An aspartate sits in a loop of a DUF2141 domain-containing protein from Alphaproteobacteria, with a phenylalanine on one side and a second aspartate close by on the other. It is part of a site that mixes acidic and greasy side chains, and that site was the target for a nanobody. Every structure and outcome here comes from a prediction model, so real binding may differ.

The target sequence: MTRSIFYSVLAALAFSAPALADGIALTVEGVRNANGKLLIIVFDDANAFDTLDMTKAVDYAEVPAKQGAVQHEFKALNKGPYAVLALHDENGDQNLNMEGEQLLEGIGASGVPTPEFDTDFAAASVMPGDVSISLYYDK

The starting nanobody: EVQLQASGGGLVQAGGSLRLSCAASRSISNFLLLGWYRQAPGKQRELVASIRFTGRTNYPDSVKGRFAISRDNAENTVYLQMNSLKPEDTAVYYCNTVTATFEQFWGQGTQVTVSS

Modelled complex:
Amino acid sequence: MTRSIFYSVLAALAFSAPALADGIALTVEGVRNANGKLLIIVFDDANAFDTLDMTKAVDYAEVPAKQGAVQHEFKALNKGPYAVLALHDENGDQNLNMEGEQLLEGIGASGVPTPEFDTDFAAASVMPGDVSISLYYDK
Amino acid sequence: EVQLQASGGGLVQAGGSLRLSCAASRSISNFLLLGWYRQAPGKQRELVASIRFTGRTNYPDSVKGRFAISRDNAENTVYLQMNSLKPEDTAVYYCNTVTATFEQFWGQGTQVTVSS
Repeated sequence: MTRSIFYSVLAALAFSAPALADGIALTVEGVRNANGKLLIIVFDDANAFDTLDMTKAVDYAEVPAKQGAVQHEFKALNKGPYAVLALHDENGDQNLNMEGEQLLEGIGASGVPTPEFDTDFAAASVMPGDVSISLYYDK
Repeated sequence: EVQLQASGGGLVQAGGSLRLSCAASRSISNFLLLGWYRQAPGKQRELVASIRFTGRTNYPDSVKGRFAISRDNAENTVYLQMNSLKPEDTAVYYCNTVTATFEQFWGQGTQVTVSS
């Protein structure tokens, strides 16, 4: 004796409710020391991100470094998706300092865990809201 | 200031190969990105290859599998190996760099002409 059971398929395609965030609330974690500044750059375009075309960055900031975590808000970035890069410029020269092939300064990207900071726009993409980046140092 | 000098262009038959070179006036090990672009007459300049300081490469679908970017940090030179060339690859090819201060510098172009 088989009963037809009506299953309510509850899968409405849930459109995510639009984020009501005040842009991106960024936390940069794993900051090794308080020397220098963090350089933070935001892109909303894959080609601009993939070629690091600063003329097409949608925002950037220089924020004093402190050990552990640094917070910064990009209040105008309410659309997305975004890719965010963070660099710890420890000596304030806005350079990547190298010792041989070892990177001496921390770098990270949104959307990916350390050490995979070097990625494409799609993998780095985040929507407005709380965003964390972990810095990678090649110690 | 970074000066870039591209060379190695020329005339080649379809299906052939060509290797472009771009010599930099200073060390390339500290640049965030090195790239090759091309511009055919009447078209916008387009990326054909890039390599980041980490070694990550990027290619558009039109050249993926046929073109290879590489670098020689000891010689301050970036290369573009172009294989299986097609007439639509005919263009002026430019190298560029993005420095750690996010500045772009461009080389003079070198003409590549692929005949059928």

In the starting model, that aspartate, D118, met R52, T54 and R56 from the binder's CDR2 loop. The binder's L32 and F53 lay against hydrophobic target residues, including L96, while CDR3 reached toward the target's D53, M54 and Q94. Each mutant was made from the best design so far, the parent sequence, and compared with it.

The first mutant combined N30I in CDR1 with R52Y in CDR2, and computed binding fell sharply. N30 had only grazed the target, but R52 had formed a salt bridge with target D118 and hydrogen bonds to the backbone of F49 and T119. That makes R52Y the likelier culprit, although the edits were not separated and the mutant had no reliable pose.

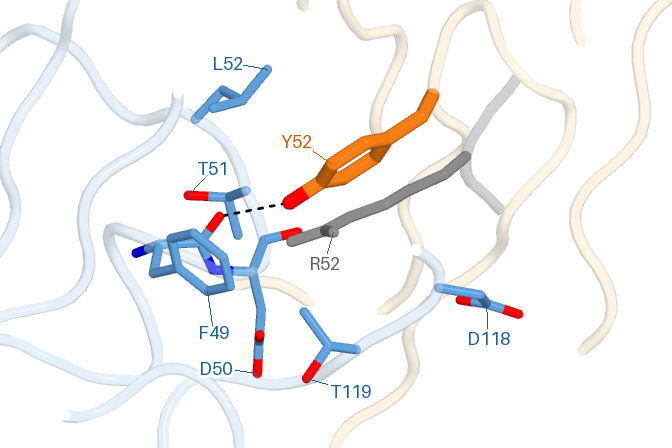
R52Y, with the old side chain in gray, the new one in orange, and target residues including F49, D118 and T119 in blue. Here and below, any dashes link polar atoms that lie close in one sampled model; a bond that most other predictions lack is treated as absent in the text.

L32M in CDR1 with F53Y in CDR2 left the ranking about the same. Methionine kept target L52 and traded L96 for I107, while tyrosine kept L96 and F117 and traded I107 for M98. The patch seemed to accept these similar side chains, and the parent sequence stayed.

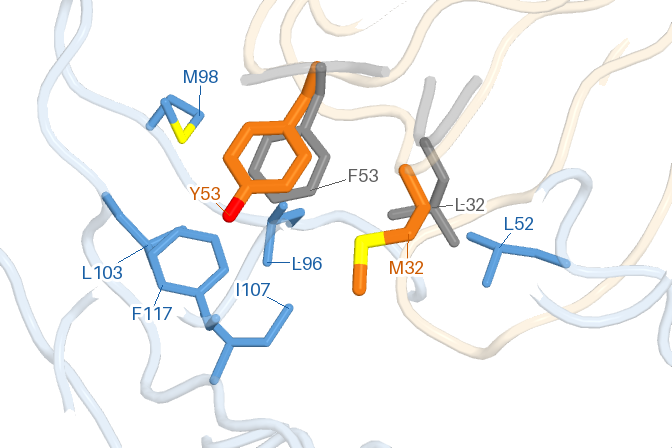
L32M and F53Y among target L52, L96, M98, I107 and F117.

F102G, in CDR3, was predicted to bind worse. The phenylalanine had rested on target L39, I41 and M54. No dependable pose emerged, but glycine presumably gave up that hydrophobic packing and may have loosened the loop.

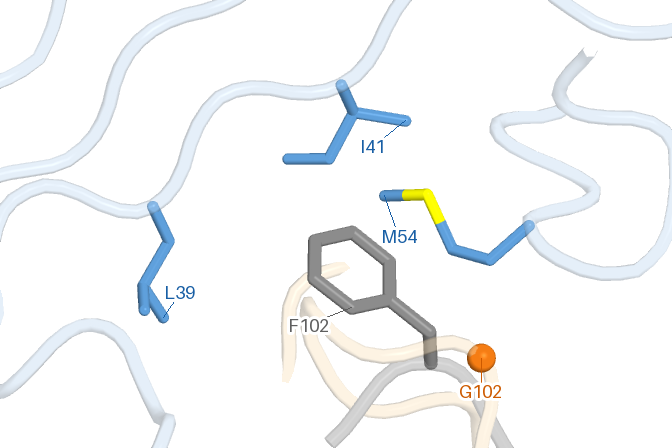
F102G beside target L39, I41 and M54.

With V98S, also in CDR3, computed binding held steady. Valine had just brushed target T51 and L52, whereas serine touched M54, and the binder's R52 gained a contact with target L52. The valine apparently contributed little, and the edit was not kept.

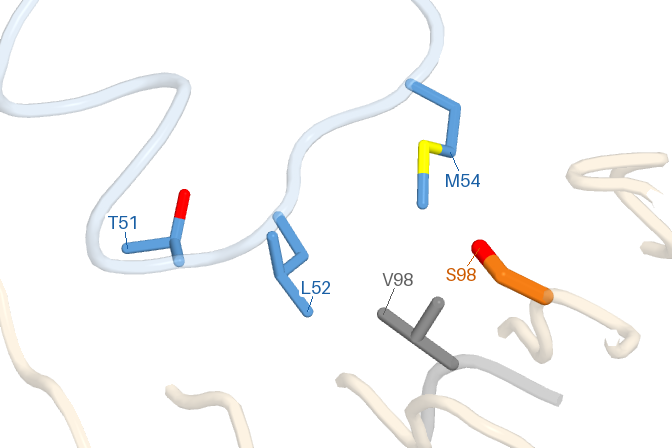
V98S near target T51, L52 and M54.

The CDR2 pair R52S and T54S ranked about level with the parent sequence, which was retained. The arginine's salt bridge and backbone hydrogen bonds disappeared, yet both serines hydrogen-bonded to target D118. Small polar groups facing that aspartate may therefore be a workable substitute.

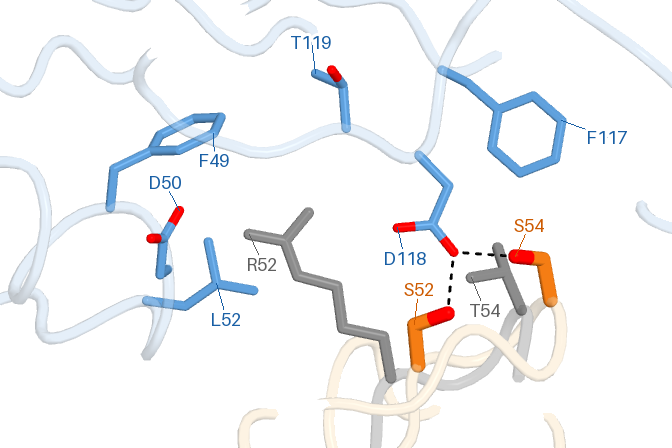
R52S and T54S with target F49, F117, D118 and T119.

Pairing F53Y with R56L, both in CDR2, sent computed binding down. R56 had lain along target D118 and T119 and formed a salt bridge with D120, which leucine cannot do. The mutant could not be placed with confidence, but the earlier tolerance of F53Y in another pair casts suspicion on R56L.

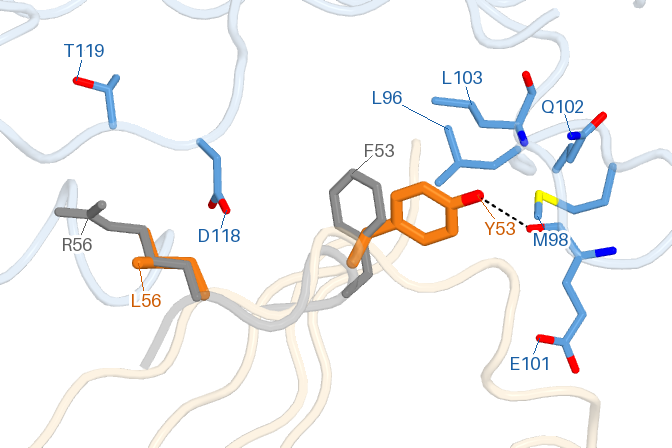
F53Y and R56L with target L96, M98, L103, D118 and T119.

R56N on its own ranked lower. Its pose was uncertain too, but the edit isolated position 56. Asparagine is polar, yet it probably lacks the length or charge that suited arginine to the target's acidic loop.

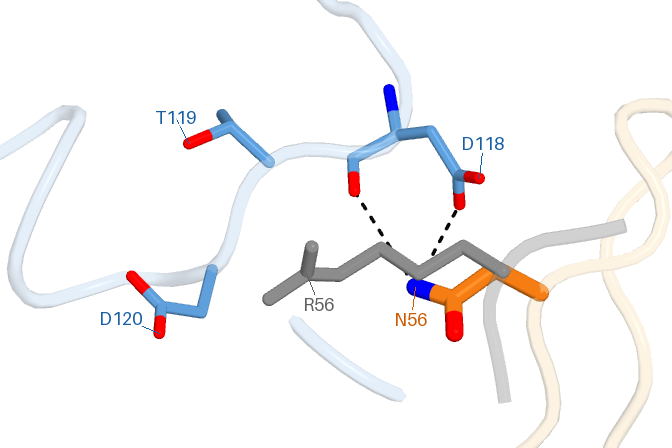
R56N beside target D118, T119 and D120.

L33S, in CDR1, was predicted to bind better and became the parent sequence. Leucine had touched target T51 and L52, and serine kept only L52. Elsewhere, the binder's R26 gained a hydrogen bond to target Q94 and its N30 gained one to the backbone of target L96, while its T101 left Q94. A smaller side chain may have let CDR1 settle closer.

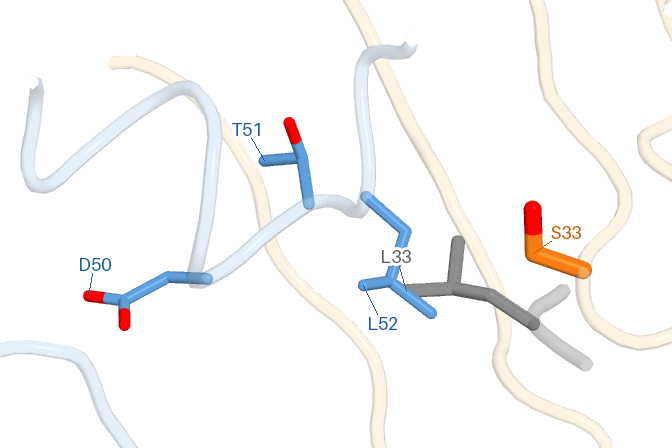
L33S next to target D50, T51 and L52.

At the same position, S33P lowered computed binding. Proline still touched target L52, but the binder's R26 lost target Q94 and its F31 lost both Q94 and N95. Proline's constrained backbone may have bent the loop out of position.

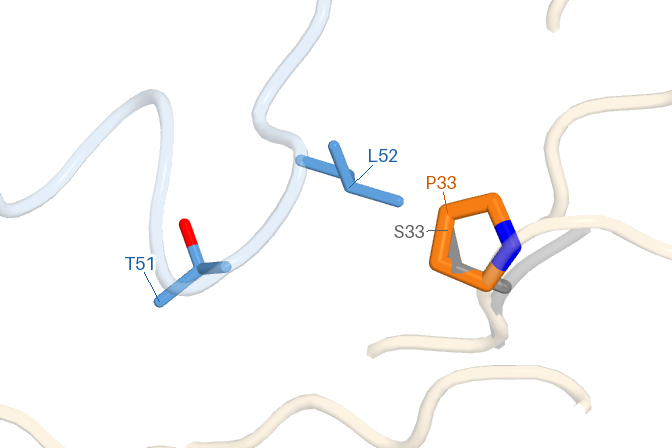
S33P next to target T51 and L52.

A mutant carrying L32G and R52E ranked far lower. It had no trustworthy pose, though chemistry suggests two problems. Glycine removed the side chain that had leaned on target L96, and glutamate put a negative charge where arginine had paired with target D118.

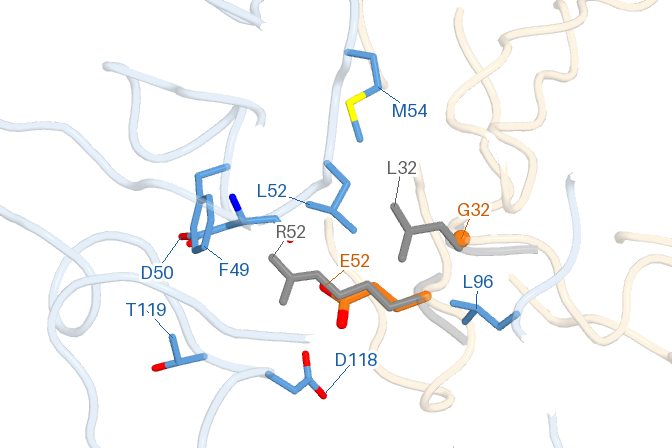
L32G and R52E laid onto the parent's pose, with target F49, L52, L96, D118 and T119.

R52Y returned alongside the CDR3 edit Q104Y, and the pair was predicted to bind far worse. In the parent, Q104 touched target M54, while R52 held D118 and the backbone of F49, D50 and T119. The mutant's placement was unresolved. Both mutants containing R52Y fared badly, which suggests a poor fit for the ring without isolating it.

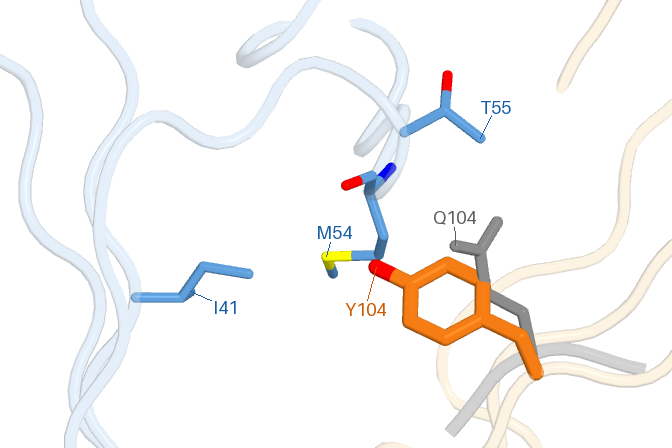
Q104Y laid onto the parent's pose, near target I41, M54 and T55.

R26Q, in CDR1, made no real difference to the ranking and was not carried forward. The hydrogen bond to target Q94 vanished and the pose shifted. The binder's N30 lost its bonds to target L96, but its S33 gained one to the backbone of target T51, so the changes may have offset each other.

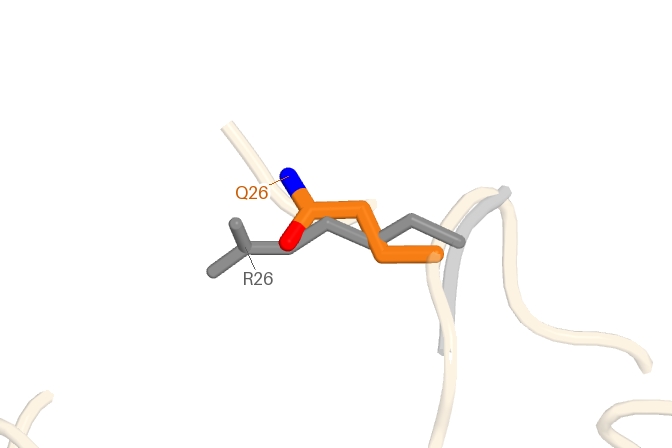
R26Q, with the old binder laid onto the new pose and no target residue close enough to draw.

Computed binding went up with the CDR3 pair A100R and F102Y, and both edits joined the parent sequence. Alanine had sat against target N95 and L96, with a backbone hydrogen bond to Q94, whereas arginine only skimmed that loop. Tyrosine kept just M54 from the phenylalanine's broad hydrophobic patch on the target. The pose shifted, bringing the binder's S33 to target T51 and its framework residue L47 to target N47. The thinner contacts at the edited positions do not explain the gain, and neither edit can be credited alone.

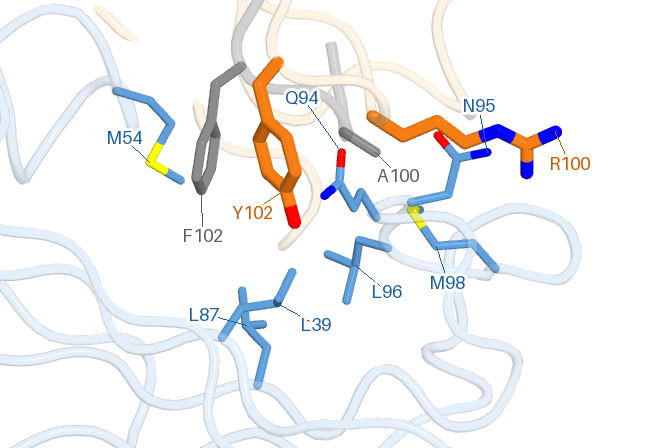
A100R and F102Y, with the old binder laid onto the new pose, near target M54, Q94, N95, L96 and M98.

L32D with the CDR3 edit T101S drove computed binding steeply down. T101 had hardly reached target N95, but L32 had nestled against target L52 and L96. No convincing pose was found, and a charge forced between those leucines is the more plausible cause.

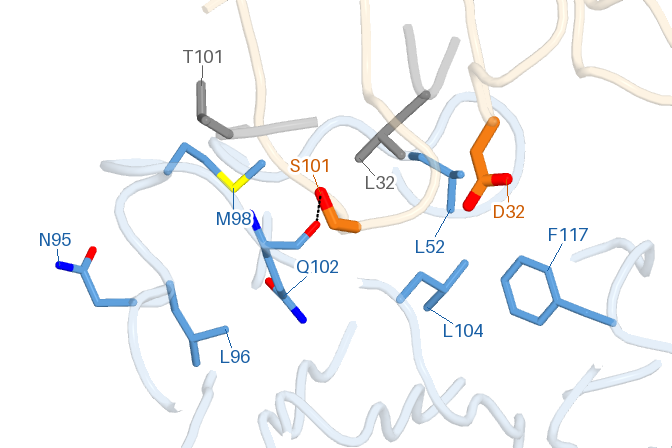
L32D and T101S with target L52, N95, L96 and M98.

Q104K, in CDR3, ranked higher and was adopted as the parent sequence. Glutamine had hydrogen-bonded to target D53, and lysine lay against the same aspartate and formed a salt bridge. That attraction apparently outweighed repulsion from the target's nearby K56.

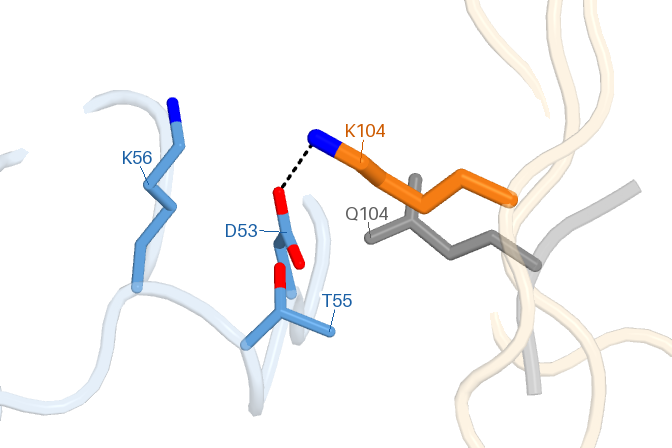
Q104K with target D53, T55 and K56.

Together, R52V and R56Q were predicted to bind much worse. The two arginines had gripped the target loop around D118, but their replacements both touched target Q94 in a different pose. Removing both probably cost CDR2 its anchor.

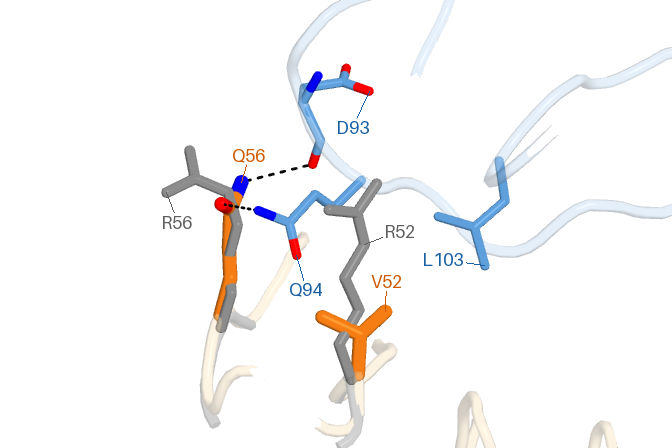
R52V and R56Q, with the old binder laid onto the new pose, near target D93, Q94 and L103.

The CDR1 edit L32F ranked lower. Phenylalanine kept target L52 and L96 and added M54, but the binder's framework residue R71 lost a salt bridge with target E101. The larger ring may have nudged the binder at the expense of that pairing.

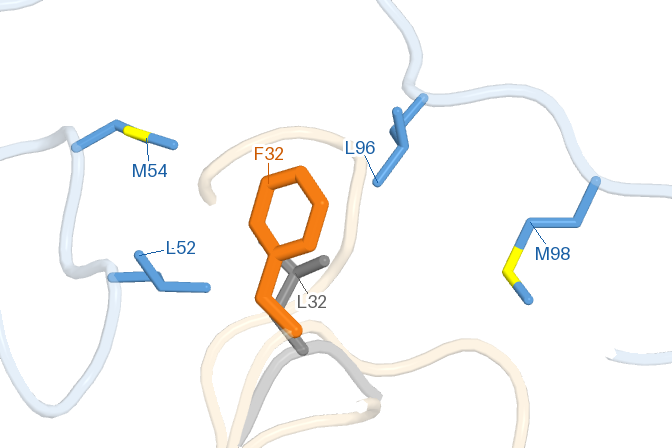
L32F among target L52, M54, L96 and M98.

With R56S in CDR2, computed binding went down. Arginine had stretched along target D118, T119 and D120 and hydrogen-bonded to the backbone of D118. Serine managed only a hydrogen bond to D118, which again suggests that length and perhaps charge mattered here.

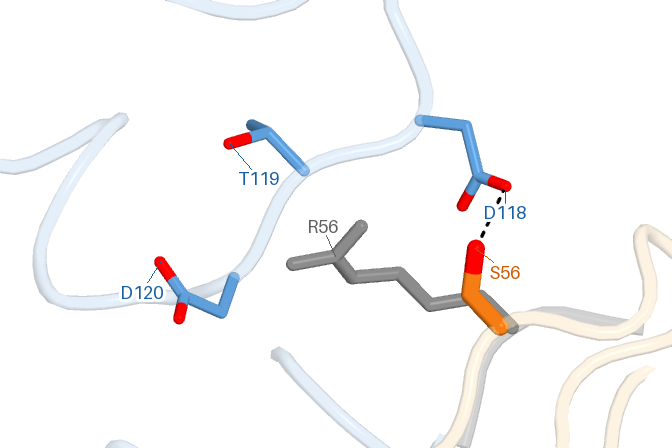
R56S beside target D118, T119 and D120.

The best design overall carried L33S, A100R, F102Y and Q104K. It ranked far higher than the starting nanobody, with moderate confidence in its predicted interface.

The final sequence: EVQLQASGGGLVQAGGSLRLSCAASRSISNFLSLGWYRQAPGKQRELVASIRFTGRTNYPDSVKGRFAISRDNAENTVYLQMNSLKPEDTAVYYCNTVTRTYEKFWGQGTQVTVSS

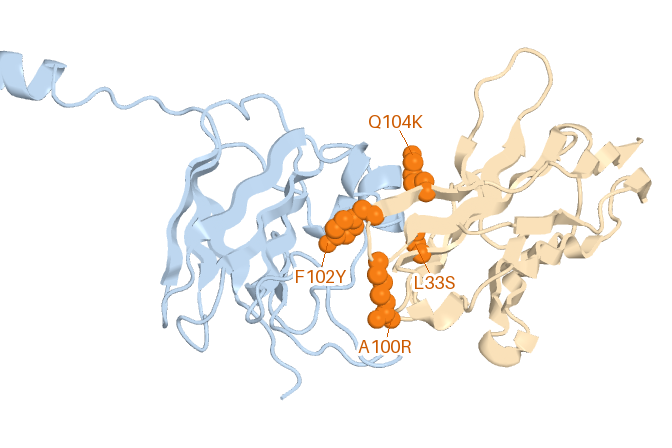
The final complex, with the target in pale blue, the binder in pale orange, and the side chains changed by L33S, A100R, F102Y and Q104K as orange spheres.

For this target, the predictions favor a binder whose CDR2 meets the acidic loop around target D118 with positive charge and hydrogen bond donors. Binder position 56 did best as arginine, since every mutant that replaced it ranked lower. Arginine and threonine suited binder positions 52 and 54, and a pair of serines did about as well. Mutants with tyrosine, valine or glutamate at 52 ranked far lower, though each carried a second edit.

Against target L52 and L96, the predictions favor a medium-sized hydrophobic side chain at binder position 32 and an aromatic one at 53, with a small serine at 33. In CDR3, they favor lysine at 104 facing target D53, and a ring at 102, where tyrosine ranked higher in combination with arginine at 100. They argue against phenylalanine at binder position 32, proline at 33 and glycine at 102, and, on the less direct evidence of paired edits, against glycine or aspartate at 32.